# Fitting a nanobody to the strands of a PilZ domain

The site on this bacterial PilZ domain-containing protein posed a problem of mixed chemistry. Its strands displayed aromatic and aliphatic side chains alongside acidic and basic ones. A binder had to cover the greasy parts while offering partners to any charged groups it shielded from water.

Target sequence: MDRRRQPRVSALLPVRIWGIDANGLPFIQLATAMNISENGALLEGVRCPLRPGEVVDVQYNRMKAEFVVVWAGRAGTHHEGEIGLQSLPAQPCIWDAYLNRAYEFVGEG

Starting nanobody: QVQLVESGGGLVQAGGSLRLSCAASGNIGDTYIVGWYRQTPGSQRELVATIRGSRSSGAGNTNYVDSVKGRFTISGDNAKNTVYLQMSSLKPEDTAVYYCNLGFISEEVDETYQYWGQGTQVTVSS

Backbone model:
Amino acid sequence: MDRRRQPRVSALLPVRIWGIDANGLPFIQLATAMNISENGALLEGVRCPLRPGEVVDVQYNRMKAEFVVVWAGRAGTHHEGEIGLQSLPAQPCIWDAYLNRAYEFVGEG
Amino acid sequence: QVQLVESGGGLVQAGGSLRLSCAASGNIGDTYIVGWYRQTPGSQRELVATIRGSRSSGAGNTNYVDSVKGRFTISGDNAKNTVYLQMSSLKPEDTAVYYCNLGFISEEVDETYQYWGQGTQVTVSS
């Protein structure tokens, strides 16, 4: 994977996350995507328990992709409700338009 | 619209086996979640098993409640839009109406969908 093409960008994007939680229960909820890249994101506001290795769907602005949970914030800490995600291979970048605008703005000034 | 048809229920002696099917007609998304639930009269519908499937990545997972682990197996056939619940070593306490729930997200209209089947009766005699 080419690291030169994965800069992180600060964001506050409303997303829908959907999957099976750590207790085997189906869930769907709104959350906020922060610190996004072409193949990853930090999500905030996730209310169900998730573990690293679980696969979830994330939808932004009519696009959906599959991600693996790579990190989950510990309950009772200030990271509770945060999860780190990495897209599965060959998934679309669901915030591609947002990233392209951020790169153009930075490059111009 | 998506329509779910459950089948495979019936009367079986304890220790026997049944396979339930949940067949979806219509377009469902690339990824989906199916849950099998069961309900006895006077009780809330209880989760039995879940499966997440993906046509594009093949990534997915299954989960079972403790009371059925080792006896029930949930599986899917993406070519047939069908999810199965293979039930083995059946016990009288497995007697219930079994329902499937299908969930998926539509990318075209930015909506989520859930559908319930009508239910299929499983009766396990002692």
């Amino acid at each position: 994977m080419d690291r030169r093409r994965q800069p992180r960008v600060s964001a506050l994007l409303p997303v829908r996350i959907w999957g099976i939680d750590a207790n085997g229960l189906p869930f769907i909820q709104l959350a906020t995507a922060m610190n996004i890249s072409e193949n990853g994101a930090l999500l905030e506001g996730v209310r169900c328990p998730l573990r690293p290795g679980e696969v979830v769907d994330v939808q932004y602005n009519r696009m959906k992709a599959e991600f693996v949970v790579v990190w989950a914030g510990r309950a009772g800490t200030h990271h509770e409700g945060e999860i780190g995600l990495q897209s599965l291979p060959a998934q679309p970048c669901i915030w591609d338009a947002y990233l392209n605008r951020a790169y153009e703005f930075v490059g111009e000034g | 619209q998506v329509q779910l048809v459950e089948s495979g229920g019936g009367l079986v002696q304890a220790g026997g086996s049944l396979r339930l099917s949940c067949a979806a007609s219509g377009n469902i998304g690339d990824t989906y979640i199916v849950g099998w639930y069961r309900q006895t009269p006077g009780s809330q519908r209880e989760l039995v098993a879940t499966i997440r499937g993906s046509r594009s990545s093949g990534a997915g997972n299954t989960n079972y409640v403790d009371s059925v682990k080792g006896r029930f197996t949930i599986s899917g056939d993406n070519a047939k839009n069908t999810v199965y619940l293979q039930m083995s070593s059946l016990k009288p306490e497995d007697t219930a109406v079994y329902y499937c729930n299908l969930g998926f997200i539509s990318e075209e209209v930015d909506e989520t969908y859930q559908y319930w089947g009508q239910g299929t009766q499983v009766t396990v005699s002692s």

All structures and binding effects described here were computed, and none was measured. Residues are numbered sequentially along each chain, with no antibody numbering scheme. A script chose the substitutions, and each variant was built on and compared with the current lead, initially the starting nanobody.

## 1. T31I/G103L

The T31I/G103L variant was far inferior by the score. In CDR1, T31 had hydrogen-bonded to target D57 and K64. Isoleucine lay against target W18, D57 and E66 but had no hydroxyl for those bonds. In CDR3, position 103 merely traded a faint contact with target W18 for one with P26. Binder A59 also left target V55, and binder E107 lost its salt bridge to K64. The blame could not be divided between the substitutions.

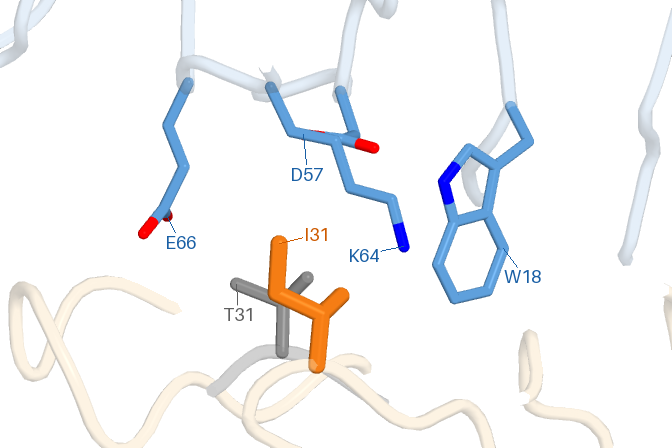
T31I near target W18, D57, K64 and E66, with the old side chain gray, the new one orange and target residues blue. The close-ups each come from a single predicted structure, whose polar contacts are dashed; the text goes by what most predictions agree on, which may be fewer bonds.

## 2. I33Y/R52K

With I33Y/R52K, predicted binding was much weaker, and no reliable pose emerged. I33 in CDR1 had rested on target W18, G19, I20 and P26. R52 in CDR2 had lain across target I20 and V55 while forming salt bridges with D57 and E66. Tyrosine may have been too bulky, or lysine less able than arginine to span both acids.

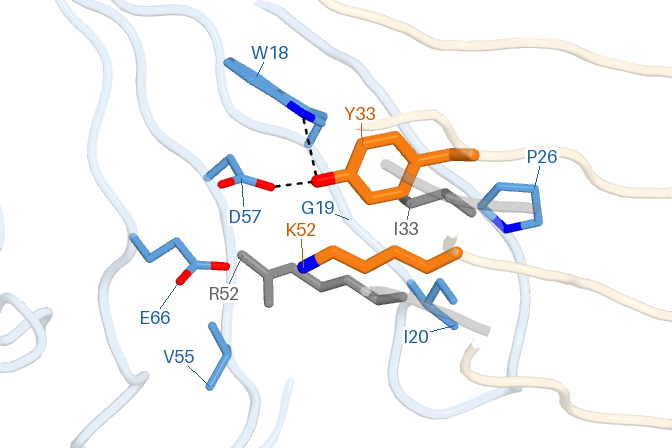
I33Y/R52K with target W18, G19, I20, P26, V55, D57 and E66.

## 3. T31S

T31S was predicted to destabilize the complex greatly. Serine kept the hydrogen bonds to target D57 and K64 and touched W18, but lost threonine's packing against D57 and E66. In CDR3, E107 stopped resting on target K64, and E108 lost its backbone hydrogen bond to R62. A hydroxyl alone was apparently insufficient.

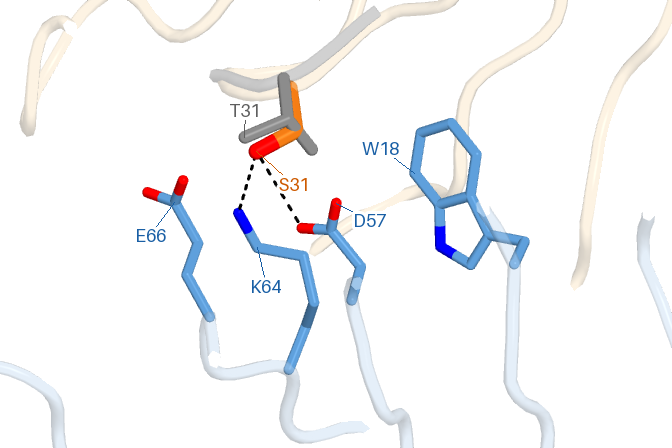
T31S beside target W18, D57, K64 and E66.

## 4. S56L

S56L, in CDR2, was expected to be a far weaker binder, and could not be placed with confidence. S56 had joined binder S54 and S57 in hydrogen-bonding to target E66. Leucine probably removed one of the carboxylate's partners while crowding it with hydrocarbon.

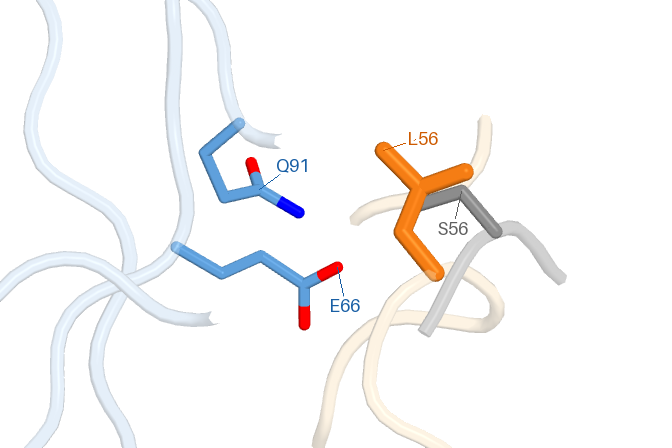
S56L laid onto the earlier design's pose, with target E66 and Q91.

## 5. D110L

D110L was predicted to be very harmful. This CDR3 aspartate had formed a salt bridge with target R16, which leucine could not supply. The variant had no dependable pose, so the lost charge pair was only a likely explanation.

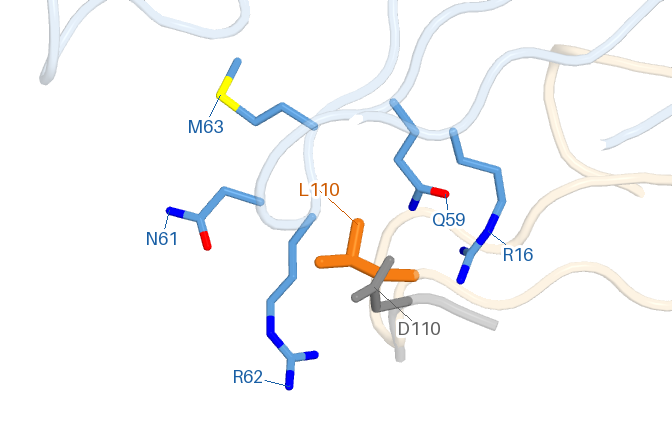
D110L overlaid on the earlier design's pose, near target R16, Q59, N61, R62 and M63.

## 6. V109G/D110F

Predicted binding fell sharply with V109G/D110F, again leaving the pose uncertain. Binder V109 had only grazed target R62, but glycine may have loosened CDR3. Phenylalanine, like leucine before it, removed the acid that paired with target R16. That shared loss suggested a cause, although this pair did not isolate it.

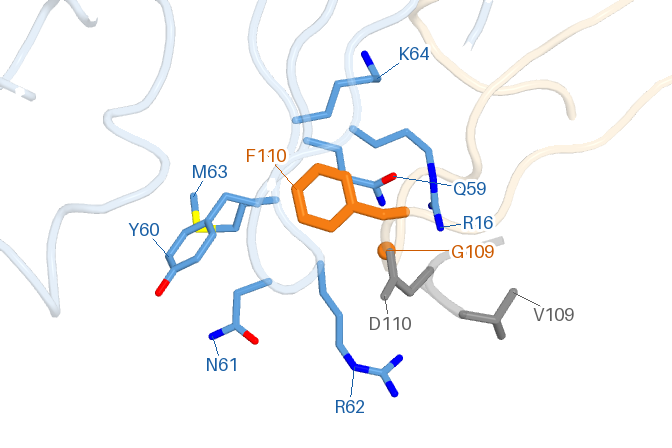
V109G/D110F placed on the earlier design's pose, with target R16, Q59, R62 and K64 among the residues drawn.

## 7. S54I

S54I ranked far below the current lead by the score and gave no trustworthy pose. The serine had donated a hydrogen bond to target E66 from CDR2. Isoleucine lacked a side-chain donor, and its branched bulk may have fitted poorly in this polar cluster.

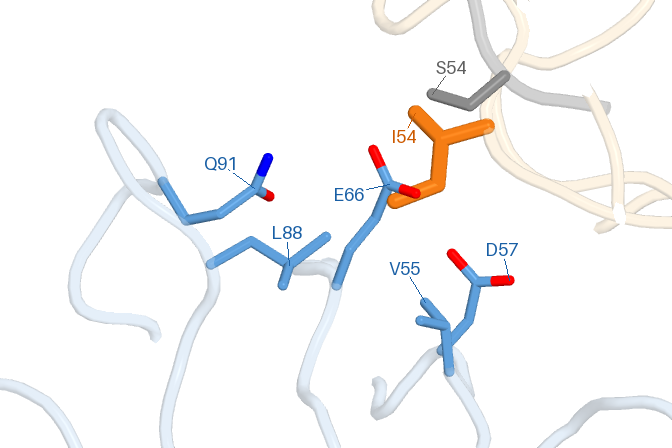
S54I superimposed on the earlier design's pose, near target V55, D57, E66, L88 and Q91.

## 8. G53I/I105V

G53I/I105V was predicted to stabilize the complex and became the current lead. Position 53 in CDR2 made no persistent target contact before or after. In CDR3, valine kept the contacts of I105 with target W18 and I28 and added R16. The smaller side chain may have seated better, or I53 may have stiffened its loop, so neither earned sole credit.

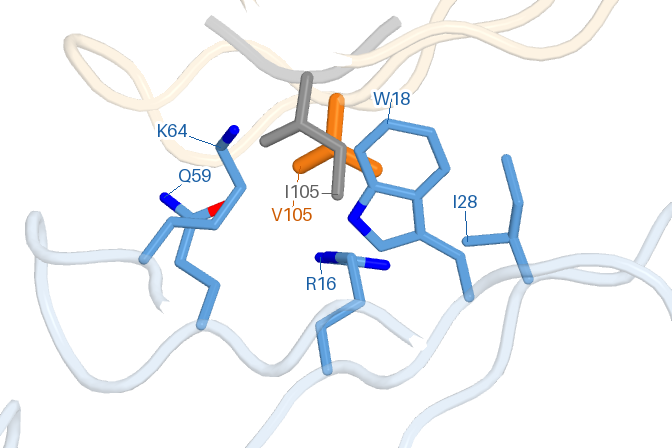
I105V among target R16, W18, I28, Q59 and K64.

## 9. G103V

G103V strengthened predicted binding and was carried forward. Glycine had made no lasting contact in the current lead, whereas valine settled against target I28. It plausibly extended the hydrophobic contact beside binder V105 and restrained CDR3. Leucine here in variant 1 had not packed against I28, though the accompanying T31I clouded that comparison.

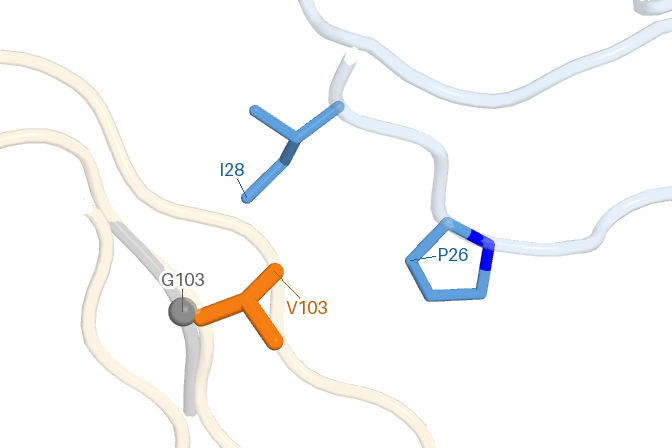
G103V next to target P26 and I28.

## 10. E107Q

E107Q was predicted to be harmless but no improvement, and was not kept. In the current lead, this CDR3 glutamate lay against target K64 without the starting design's salt bridge. Glutamine preserved that contact and added Q59, suggesting that the negative charge was dispensable.

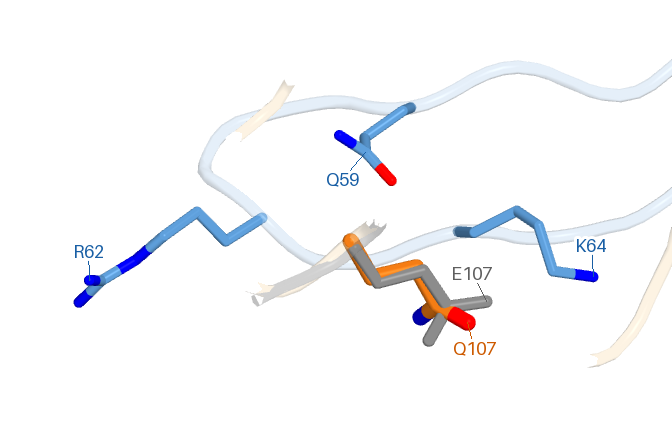
E107Q with target Q59, R62 and K64.

## 11. N101A

N101A was expected to be a much weaker binder. At the base of CDR3, asparagine had only brushed target P26, and alanine made no consistent contact. Binder T112 lost its contact with target R16, while framework N63 gained one with I20. These shifts hardly explained so large a drop, though N101 may have supported the loop's shape.

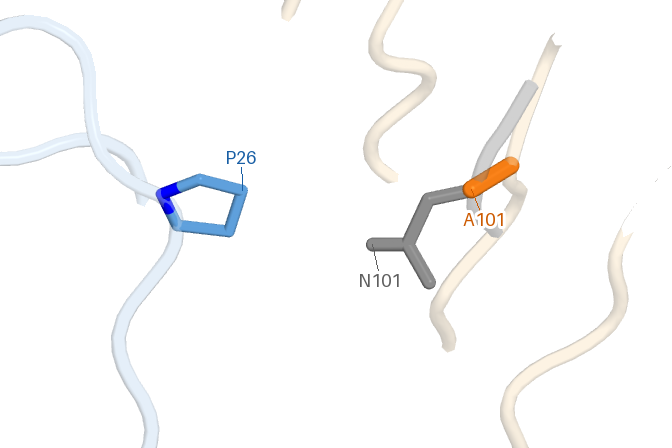
N101A near target P26.

## 12. S54T

S54T was predicted to be strongly destabilizing, although threonine retained the hydrogen bond to target E66. Binder R52 and A59 both lost contact with target V55. A new hydrogen bond from binder T31 to K64 did not compensate, nor did the separation of binder D30 from the like-charged E66. Together with S54I, this suggested that position 54 had little room for a branched side chain.

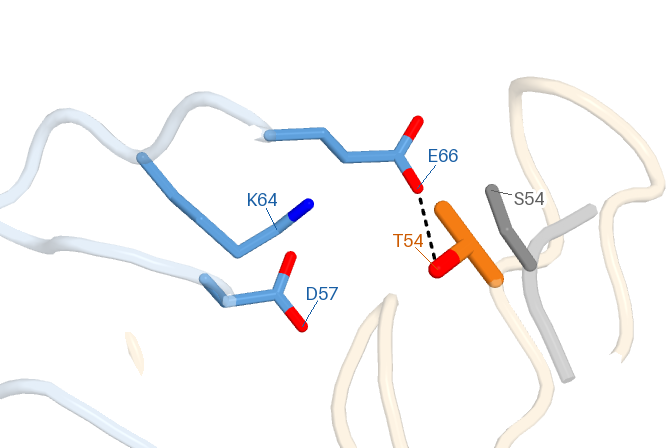
S54T with target D57, K64 and E66.

## 13. T31A

T31A was inferior by the score. Threonine had hydrogen-bonded to target D57 and packed against D57 and E66, whereas alanine rested only on K64. In CDR2, S56 lost its bond to target E66 and A59 left V55. The contacts did not explain why this penalty was milder than serine's on the starting design.

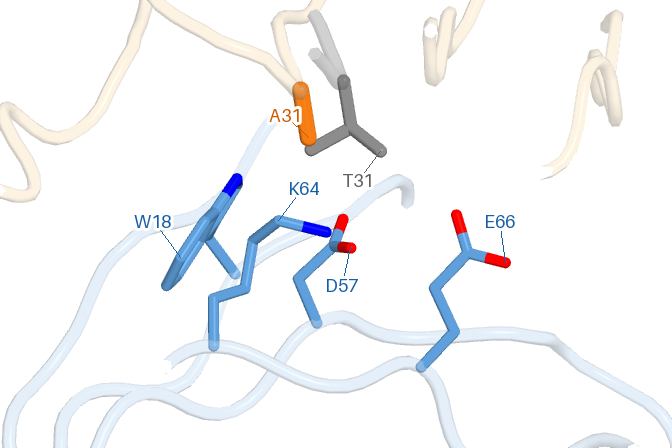
T31A alongside target W18, D57, K64 and E66.

## 14. I33M

I33M left predicted binding about the same, and the current lead stood. Methionine covered target G19, I20 and P26 as isoleucine had, and also reached W18, while binder D110 lost a hydrogen bond to target Q59. This largely nonpolar patch seemed to accept a flexible hydrophobic chain of similar size.

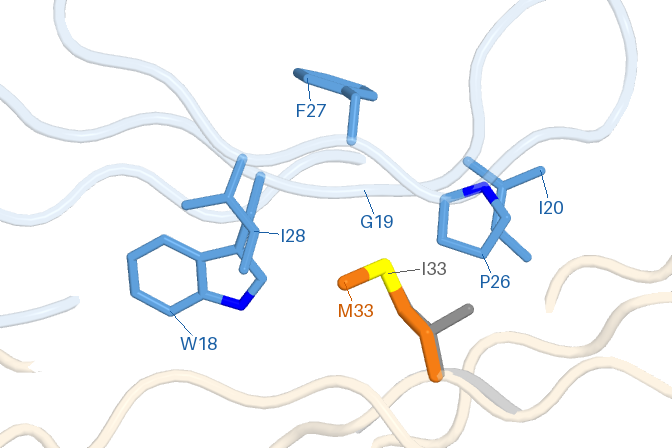
I33M against target W18, G19, I20, P26, F27 and I28.

## 15. T31I

On its own, T31I was predicted to be highly harmful. Isoleucine packed against target D57, K64 and E66 but gave up the hydrogen bond to D57. Binder D30 lost its salt bridge to K64, along with its unfavorable closeness to E66, and A59 again left target V55. Since serine and alanine had also lost out, the position appeared to need both threonine's hydroxyl and its shape.

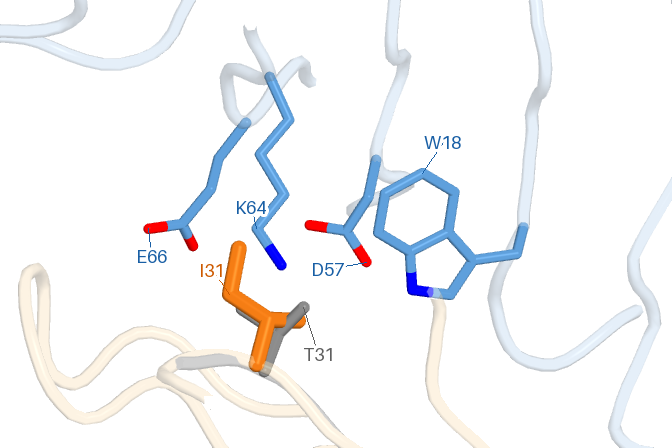
T31I with target W18, D57, K64 and E66.

## 16. E108D

E108D was roughly level by the score and was not adopted. In CDR3, glutamate had made only slight contact with target R62, while the aspartate variant formed a backbone hydrogen bond to it. Side-chain length apparently mattered little between these two acids.

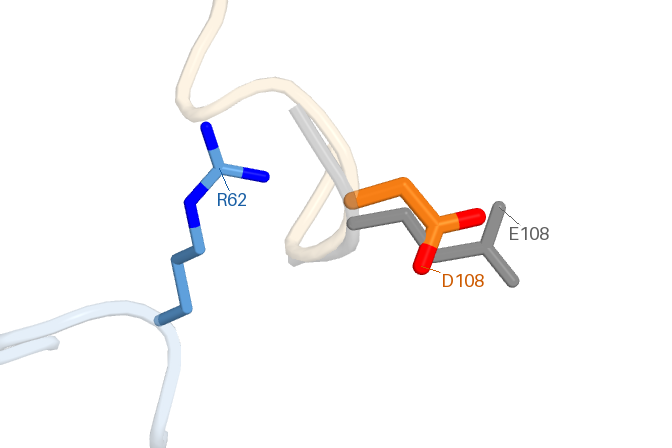
E108D beside target R62.

## 17. T50A/S106Y

Predicted binding was far weaker for T50A/S106Y. In CDR2, alanine kept the contacts of T50 with target I20 and P26 but lost its hydrogen bond to the G24 backbone. In CDR3, tyrosine just skimmed target Q59, as serine had. Binder E107 gained a backbone hydrogen bond to Q59, but V105 left target I28 and T112 left R16. Either the missing hydroxyl or a displaced CDR3 could have been responsible.

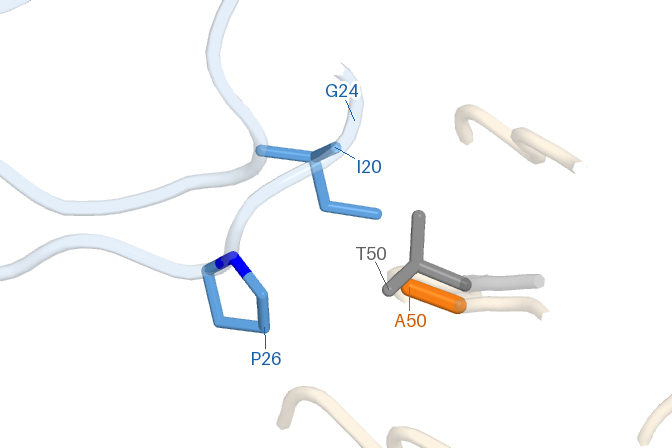
T50A near target I20, G24 and P26.

## 18. S106N

S106N was predicted to be helpful and became the current lead. Serine's marginal contact with target Q59 disappeared, and asparagine made no regular contact of its own. Neighboring binder E107, however, gained packing against target R62 and M63. The benefit was probably indirect, arising from a change in how CDR3 lay.

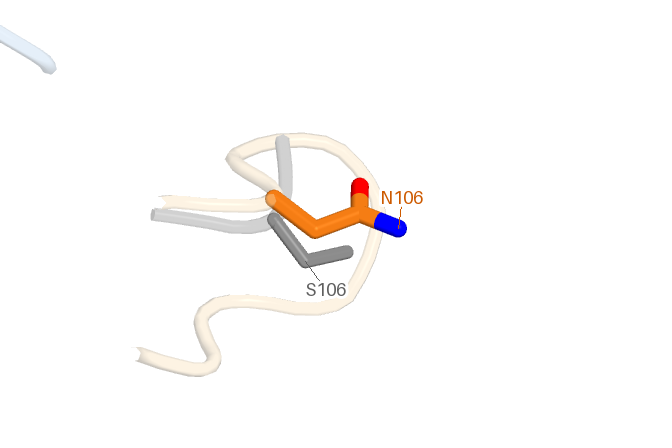
S106N, with no target residue close enough to be drawn.

## 19. E107Q

E107Q was predicted to be neutral on this background too, and glutamate stayed. Both side chains lay against target Q59, R62, M63 and K64. As in variant 10, the position seemed to contribute more through length and shape than through charge.

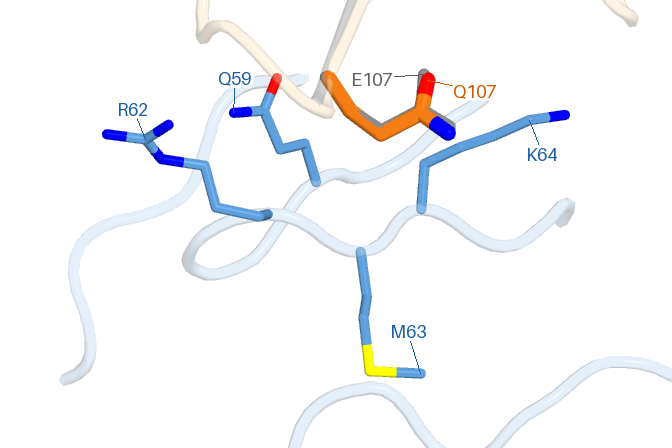
E107Q among target Q59, R62, M63 and K64.

## The resulting design

The best design carried G53I/G103V/I105V/S106N. It had a confidently modelled interface and was expected to be a far stronger binder than the starting nanobody.

Final sequence: QVQLVESGGGLVQAGGSLRLSCAASGNIGDTYIVGWYRQTPGSQRELVATIRISRSSGAGNTNYVDSVKGRFTISGDNAKNTVYLQMSSLKPEDTAVYYCNLVFVNEEVDETYQYWGQGTQVTVSS

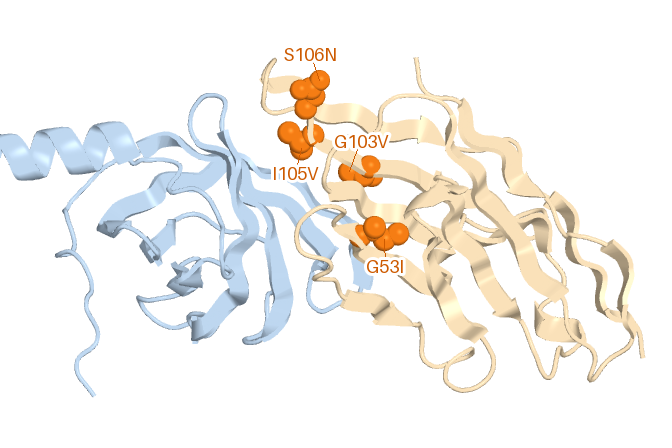
The whole final complex, with the target pale blue, the binder pale orange and side chains that differ from the start as orange spheres.

## What this target wants from a binder

Around target D57 and E66, the predictions favored closely fitted polar groups: threonine at binder position 31 and serines at 54 and 56. These worked alongside S57 and the salt bridges of R52, which was changed only as part of a pair. Hydrophobic replacements at 31, 54 and 56 were costly, as were the conservative T31S and S54T.

On the nonpolar surface from target W18 to I28, the predictions favored moderate hydrophobic side chains: isoleucine or methionine at binder position 33, and valine at 103. Valine at 105 also fitted, though its gain was shared with G53I. T50 supplied a hydrogen bond to the target backbone at this patch.

Elsewhere in CDR3, the predictions favored aspartate at 110 facing target R16, and asparagine at 101 and 106 despite their scant direct contact. Position 107 accepted glutamate or glutamine, and 108 either acid. The main things to avoid were replacing the polar partners of the target's charges with hydrocarbon, adding branching at 54, and assuming that a residue with little target contact was free to change.